# Recognition of EngB by a nanobody

The target is the probable GTP-binding protein EngB from Myxococcota, possibly a single domain of it, and the binder is a nanobody. Both chains are numbered sequentially, without an antibody numbering scheme.

Target sequence: MSRAHPRPKTTFVTSAASPKDFPPPSLPELAVVGRSNVGKSSLINALVGQDGLARTSRTPGRTQLINWFHVEAKPPFHLVDLPGYGYAKVPAGMRDSWKPLIESYLSKRTTLAGVLLLIDVRRGAEVEELDFVPWLAERQVPIVVALTKSDKLAKNKRMLEVTRARQALSLTRDPYAVSVQDGETIEPVWRALIKLVQPA

Starting nanobody: QVQLAETGGGLVQPGGARTLSCAASESIFRRFDMGWYRQAPGKPRELVAEITRDGSTNYGDSLKGRFTISRDNAANTVNLQMNNLAPEDTALYYCNAARQLEQITLEYWGQGTQVTVSS

In silico complex, binder last:
Amino acid sequence: MSRAHPRPKTTFVTSAASPKDFPPPSLPELAVVGRSNVGKSSLINALVGQDGLARTSRTPGRTQLINWFHVEAKPPFHLVDLPGYGYAKVPAGMRDSWKPLIESYLSKRTTLAGVLLLIDVRRGAEVEELDFVPWLAERQVPIVVALTKSDKLAKNKRMLEVTRARQALSLTRDPYAVSVQDGETIEPVWRALIKLVQPA
Amino acid sequence: QVQLAETGGGLVQPGGARTLSCAASESIFRRFDMGWYRQAPGKPRELVAEITRDGSTNYGDSLKGRFTISRDNAANTVNLQMNNLAPEDTALYYCNAARQLEQITLEYWGQGTQVTVSS
Repeated sequence: MSRAHPRPKTTFVTSAASPKDFPPPSLPELAVVGRSNVGKSSLINALVGQDGLARTSRTPGRTQLINWFHVEAKPPFHLVDLPGYGYAKVPAGMRDSWKPLIESYLSKRTTLAGVLLLIDVRRGAEVEELDFVPWLAERQVPIVVALTKSDKLAKNKRMLEVTRARQALSLTRDPYAVSVQDGETIEPVWRALIKLVQPA
Repeated sequence: QVQLAETGGGLVQPGGARTLSCAASESIFRRFDMGWYRQAPGKPRELVAEITRDGSTNYGDSLKGRFTISRDNAANTVNLQMNNLAPEDTALYYCNAARQLEQITLEYWGQGTQVTVSS
């Protein structure tokens, strides 16, 4: 009987609302980012196996924080939960404050080992992701792309959306089609992430 | 900003030899696989040689045995030794650096250095 992966113990470390609050760099960091409502919190809980560890927010306009979690994997690392982008119903000024925080973290964080970019499979890559991927690549940040909520599409449509996203983002390997209901889809994402935090 | 700088081009007589050098920043040199490509007028760019960070090498078809690629870790350069040059080796030679960032490949190209083989 196959298992997805061990679900390592994970504990909350801290939150930051501004760059001043970022904790001192220490362990390698894997950041998770995506549009609001992409299913980020559910996927984080599936990766580390503890329900409710990452907070889910569906309330527009709420202040968004960066959250650090210590993951007792081998090797240990910090999982960094970035605020969602692209809220259509938030005031423009509030959305603008999120973008500087995310960019500050991603552009300057010395321990950043890679980014997990989440895209809803039914929405596909949009202008934000089309801009974001080259921006990260220019900074030499490894990128893992996962298409979330893949169970919402029939299998043949999933494969079409995988190809479409790969081409749109100019990826050299297919993005992962994932569903939190299916641990077999989660395991390849976990393997890709743990590879990024291995010692040099 | 210049990421890769080629040197060593010029005019060479048939049968002659030449060494091309590509200088890279330390961060590119340490993290990237490096290589040489060439493009003759009116032809597509083609692989000449590549060398991984670990020293594994790969050569374009029909170039094996005459050309040797190597890394100089002290100088942060990748060198291409070309022997027994012929007029068909006349081309603009480009240095390339490539790094796999999981699902994308980041590439840098030099400006190129001309090698001309004439009688």

The site centres on a hydrophobic target strand, I143 to V145. Around it lie helical residues, including V133, A137, E138, A192, K195 and L196, and two loop segments, Q140 to P142 and L171 to Y176.

The nanobody engages mainly through CDR3. Its L101 and Q103 form backbone hydrogen bonds with target I143, and Q103 pairs similarly with target T172. From CDR1, F32 rests against target Q140.

Each step edits the template, meaning the best design so far. All structures and outcomes here come from computation, and no affinity has been measured.

## Step 1: F32M/E102F

F32M/E102F comes out ahead in the prediction and becomes the template. In CDR3, E102 forms salt bridges with target R173 and K195, whereas F102 lies against V144, Y176, A192 and L196. Binder M32 stays on target Q140, where R31 and R99 now also pack, while binder Q100 loses its hydrogen bond to T172. Covering a hydrophobic patch plausibly outweighs the lost charge pairs, though neither edit is tested alone.

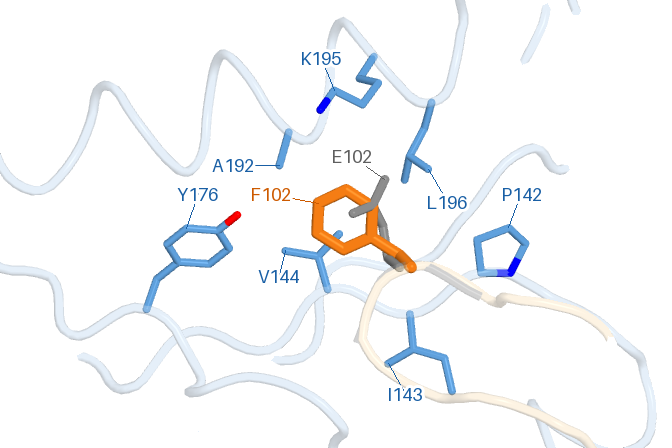
E102F near target V144, Y176, A192, K195 and L196, with the old side chain gray, the new one orange and the target blue. Dashes in these pictures mark polar contacts in a single prediction; the description keeps to bonds found in a majority of the models.

## Step 2: R99N

With R99N, the design comes out behind, so arginine stays. This CDR3 arginine both hydrogen-bonds to target Q140 and packs against it. Asparagine keeps only the bond, which suggests that arginine's long aliphatic stem contributes.

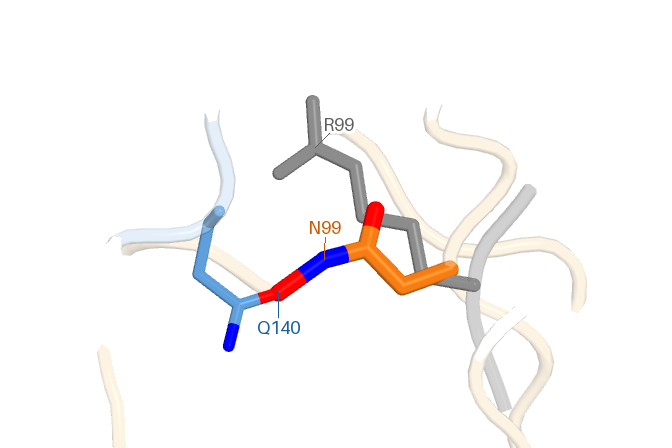
R99N beside target Q140.

## Step 3: R99Y/Q103I

The prediction puts R99Y/Q103I far behind the template. No reliable pose emerges, so the new contacts are unknown. In the template, R99 holds target Q140, and the Q103 side chain hydrogen-bonds to the backbone of target V145 and D174. Isoleucine cannot make those bonds, but either edit could be responsible.

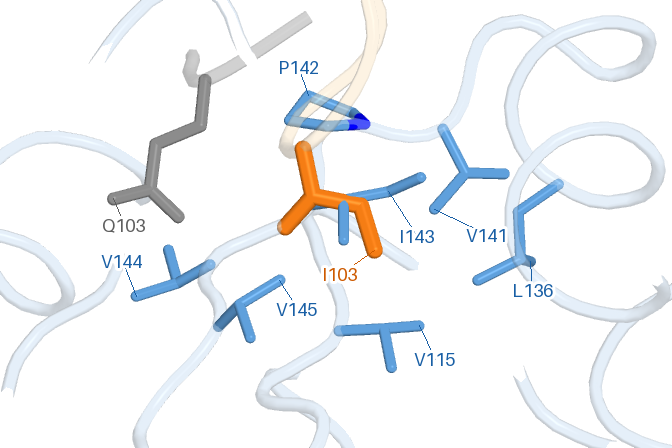
Q103I laid onto the earlier design's pose, near target I143, V144 and V145.

## Step 4: R99Y

R99Y alone also comes out far behind, again without a dependable pose. A rigid ring may fit poorly where flexible arginine meets target Q140. This edit suffices to explain the previous result, leaving the effect of Q103I unresolved.

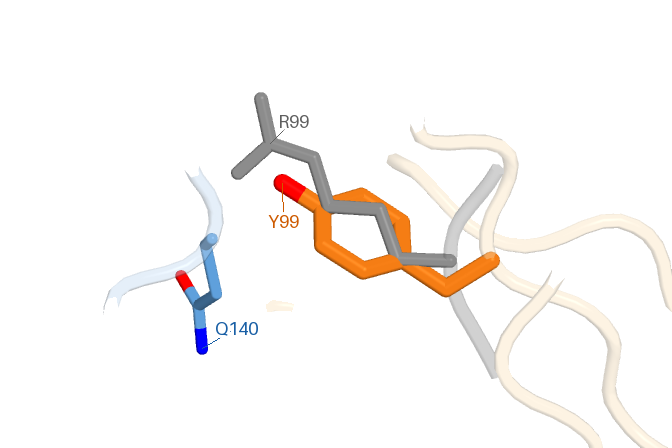
R99Y beside target Q140.

## Step 5: I104V/T105L

The CDR3 pair I104V/T105L comes out ahead and is carried forward. I104 contacts target V133 and L171, while the smaller V104 settles against I143 on the strand. Binder position 105 only grazes target T172 before and after, and Q100 regains its hydrogen bond to that residue. The loop may seat better, but the credit belongs to the pair.

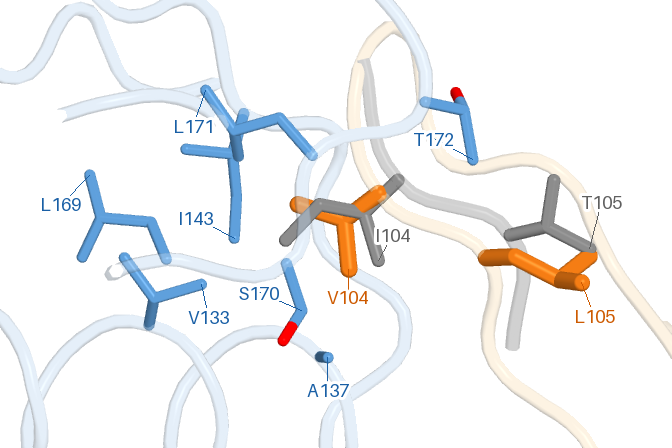
I104V/T105L among target V133, I143, L171 and T172.

## Step 6: Q103M

Q103M moves ahead in the prediction and joins the template. Methionine gives up glutamine's side-chain hydrogen bonds but preserves the backbone pairing with target I143 and T172. Its packing extends beyond target L171 to V144, V145, R173, P175 and Y176. A flexible, nonpolar chain apparently suits this recess better than an amide, which must shed water to enter.

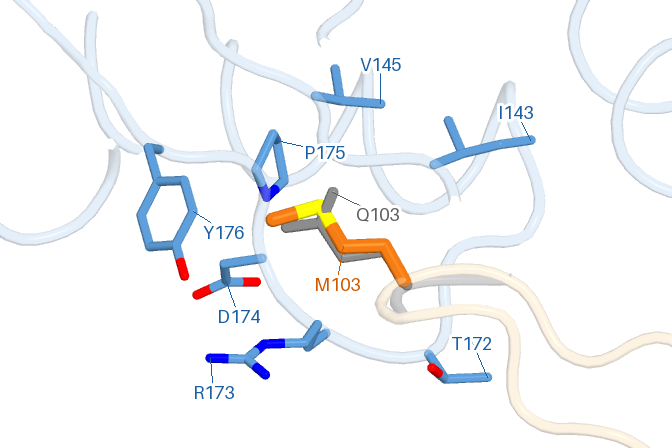
Q103M with target I143, V145 and T172 through Y176.

## Step 7: L101F/Y108S

L101F/Y108S falls far behind and is dropped. The variant cannot be placed with confidence. Template L101 nestles among target A137, Q140, V141 and P142, whereas Y108 merely brushes E138. Crowding by phenylalanine, next to the backbone bond with target I143, is the likelier cause, although it is not isolated.

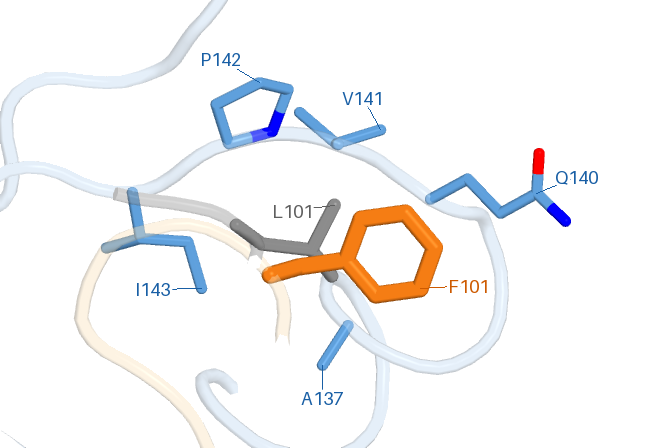
L101F with target A137 and Q140 through I143.

## Step 8: L101V/L106I

L101V/L106I comes out far behind in the prediction, and both leucines stay. In the template they share target A137 and Q140; the variant has no trustworthy pose. Both replacements remain hydrophobic but branch closer to the backbone, so shape may matter here as much as hydrophobicity.

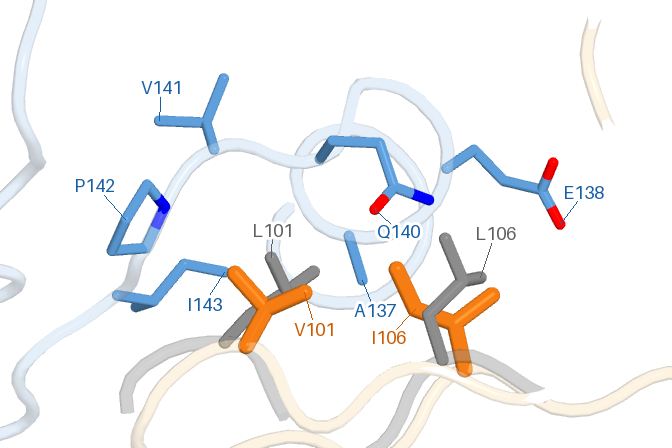
L101V/L106I near target A137, E138 and Q140 through I143.

## Step 9: R31T/M103F

Combining R31T with M103F leaves the design far behind the template. Its placement is uncertain. The edits remove a CDR1 arginine that leans on target Q140 and the methionine that fills the recess by V145 and P175. A ring may be too bulky for that recess, though R31T could contribute.

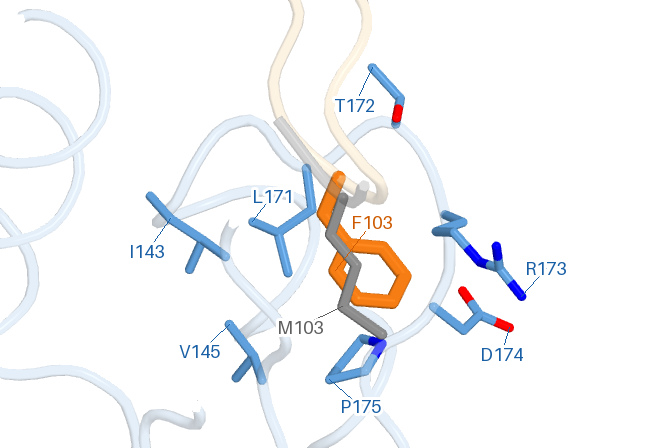
M103F laid onto the earlier design's pose, near target V145, L171 and P175.

## Step 10: S27T/F102W/V104F/L106Y

S27T/F102W/V104F/L106Y also comes out far behind and is discarded. No convincing complex is predicted. Binder S27 scarcely reaches target Q140, but the other edits enlarge side chains already fitted to the target: F102 by V144 and A192, V104 by I143, and L106 by A137. Overfilling is a reasonable inference, with no single edit identifiable as the cause.

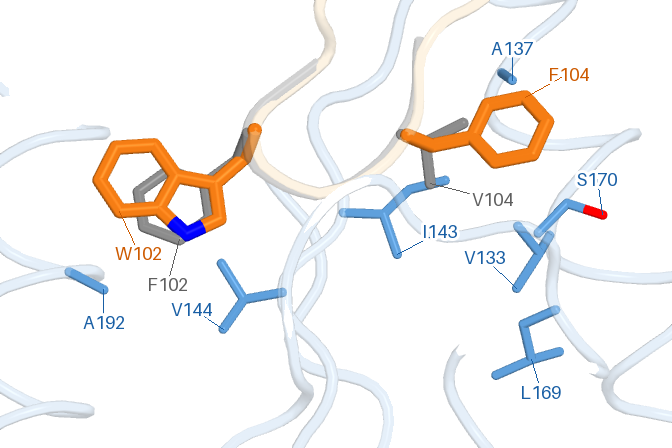
F102W/V104F among target V133, A137, I143, V144 and A192.

## Step 11: R31H/Q100F/L105I/Y108F

In the prediction, R31H/Q100F/L105I/Y108F comes out behind, leaving the template unchanged. H31 still meets target Q140, I105 gains packing against T172, and binder F102 adds a backbone hydrogen bond to R173. However, neither F100 nor F108 holds a steady contact. Losing Q100's hydrogen bond and packing with target T172 may outweigh the gains.

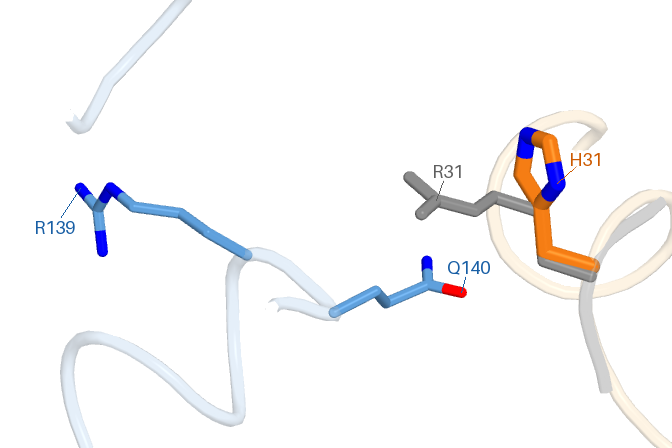
R31H beside target R139 and Q140.

## Step 12: R99K/M103L

R99K/M103L lands far behind and is not kept. Conservative as the edits look, they yield no reliable pose. Lysine may not reproduce arginine's hydrogen bond to target Q140, and branched leucine may not follow methionine's path between the target's strand and loop. This step cannot separate the two possibilities.

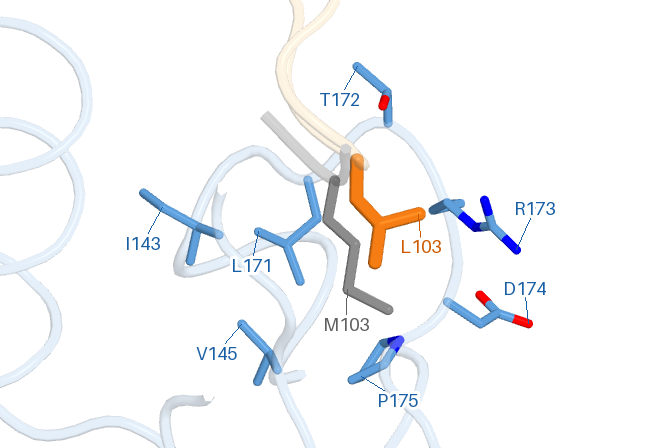
M103L laid onto the earlier design's pose, near target I143, V145, L171 and P175.

## Step 13: M32F/R53K/R99L/Y108K

M32F/R53K/R99L/Y108K comes out ahead in the prediction and becomes the template. K108 forms a salt bridge with target E138, which tyrosine hardly reaches, and binder L106 shifts its packing from Q140 to E138. L99 packs against target Q140 in place of arginine's hydrogen bond, binder R31 now supplies such a bond, and the restored F32 lies alongside. Position 53 in CDR2 has no steady contact either way. The charge pair is an attractive explanation, but the rearrangement around Q140 could matter too.

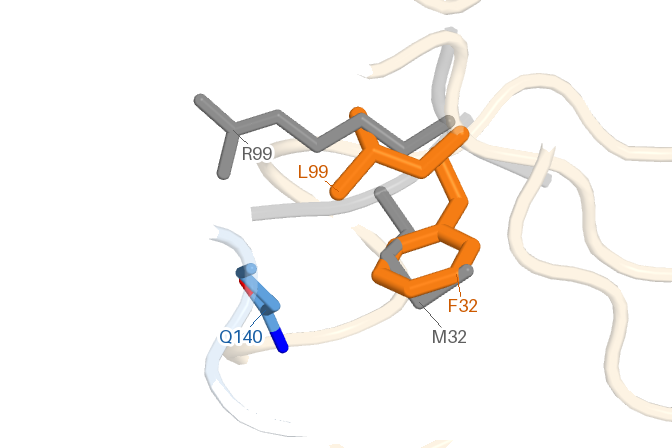
R99L/M32F around target Q140.

## Step 14: F32L/L106I

F32L/L106I comes out behind the new template and is set aside. L32 loses steady contact with target Q140, as does its neighbour R31. I106 keeps target A137 but lets go of E138. Thinner packing at either place could account for the result.

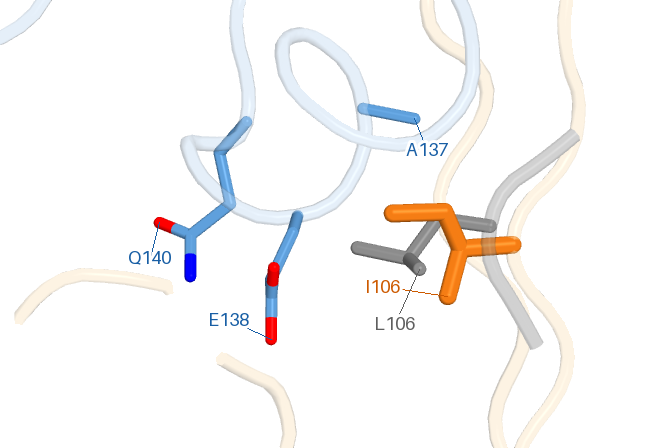
L106I near target A137, E138 and Q140.

## Step 15: R31N

R31N finishes about level in the prediction, and the template keeps arginine. Asparagine only skims target Q140, giving up both the hydrogen bond and the packing. Those contacts evidently add little, perhaps because water competes for them.

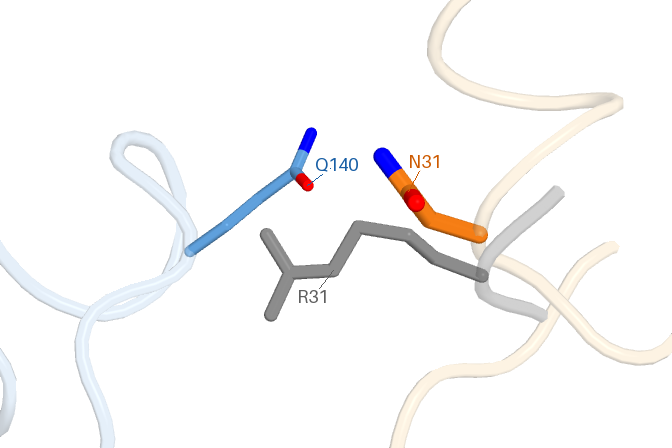
R31N beside target Q140.

## Step 16: L99W

The design carrying L99W comes out behind, so leucine remains. Tryptophan still lies against target Q140, but binder R31 and F32 no longer pack there. The large ring seems to displace its neighbours, consistent with the earlier result for tyrosine.

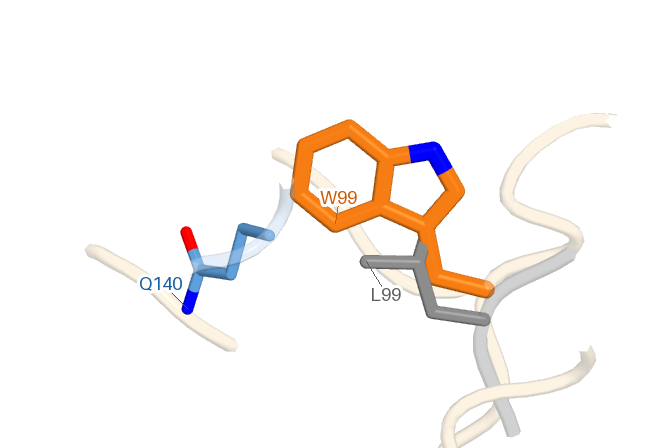
L99W beside target Q140.

## Step 17: L99I

L99I comes out roughly even with the template and is not adopted. Isoleucine loses steady contact with target Q140, and binder F102, V104 and L106 lose packing on Y176, V133 and A137, respectively. The contacts do not explain why this costs so little.

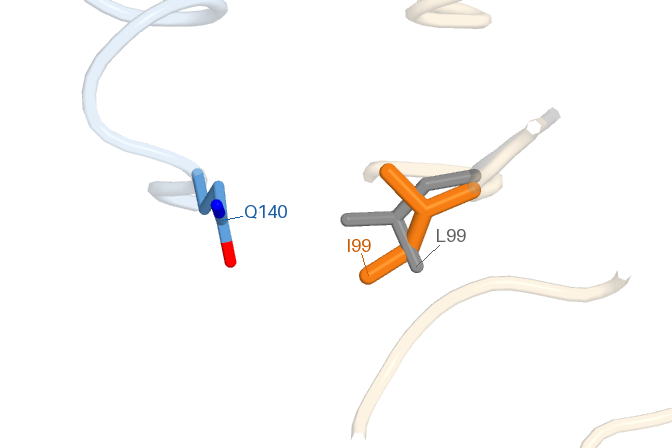
L99I beside target Q140.

## The resulting design

The best design is the template from step 13, which comes out far ahead of the start in the prediction and has a confidently modelled interface. It carries R53K/R99L/E102F/Q103M/I104V/T105L/Y108K.

Final nanobody: QVQLAETGGGLVQPGGARTLSCAASESIFRRFDMGWYRQAPGKPRELVAEITKDGSTNYGDSLKGRFTISRDNAANTVNLQMNNLAPEDTALYYCNAALQLFMVLLEKWGQGTQVTVSS

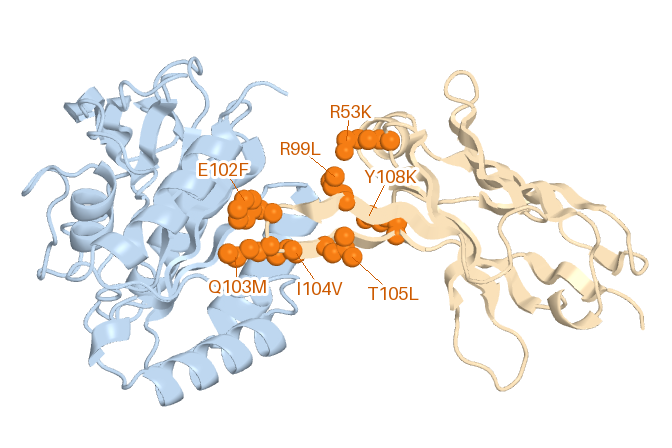
The final complex, with the target pale blue, the binder pale orange and side chains that differ from the start as orange spheres.

## What EngB wants from a binder

The predictions favor a CDR3 whose backbone pairs with target I143 and T172 through positions 101 and 103, surrounded by closely fitted hydrophobic side chains. These are leucine at 101, phenylalanine at 102, methionine at 103, valine at 104 and leucine at 106. Of these, only methionine is supported by an isolated edit.

At the rim, the favored binder offers Q100 to target T172, K108 to E138, and F32 and L99 to Q140. Isoleucine serves about equally at binder position 99, as does asparagine at 31.

The predictions argue against tyrosine, tryptophan or asparagine at 99. Less certainly, because the edits come in groups, they disfavor larger aromatic side chains at 100 through 104 and at 106, branched replacements at 103, and branching next to the backbone at 101 or 106. Hydrophobic contact is expected to help on this surface only where the shape fits.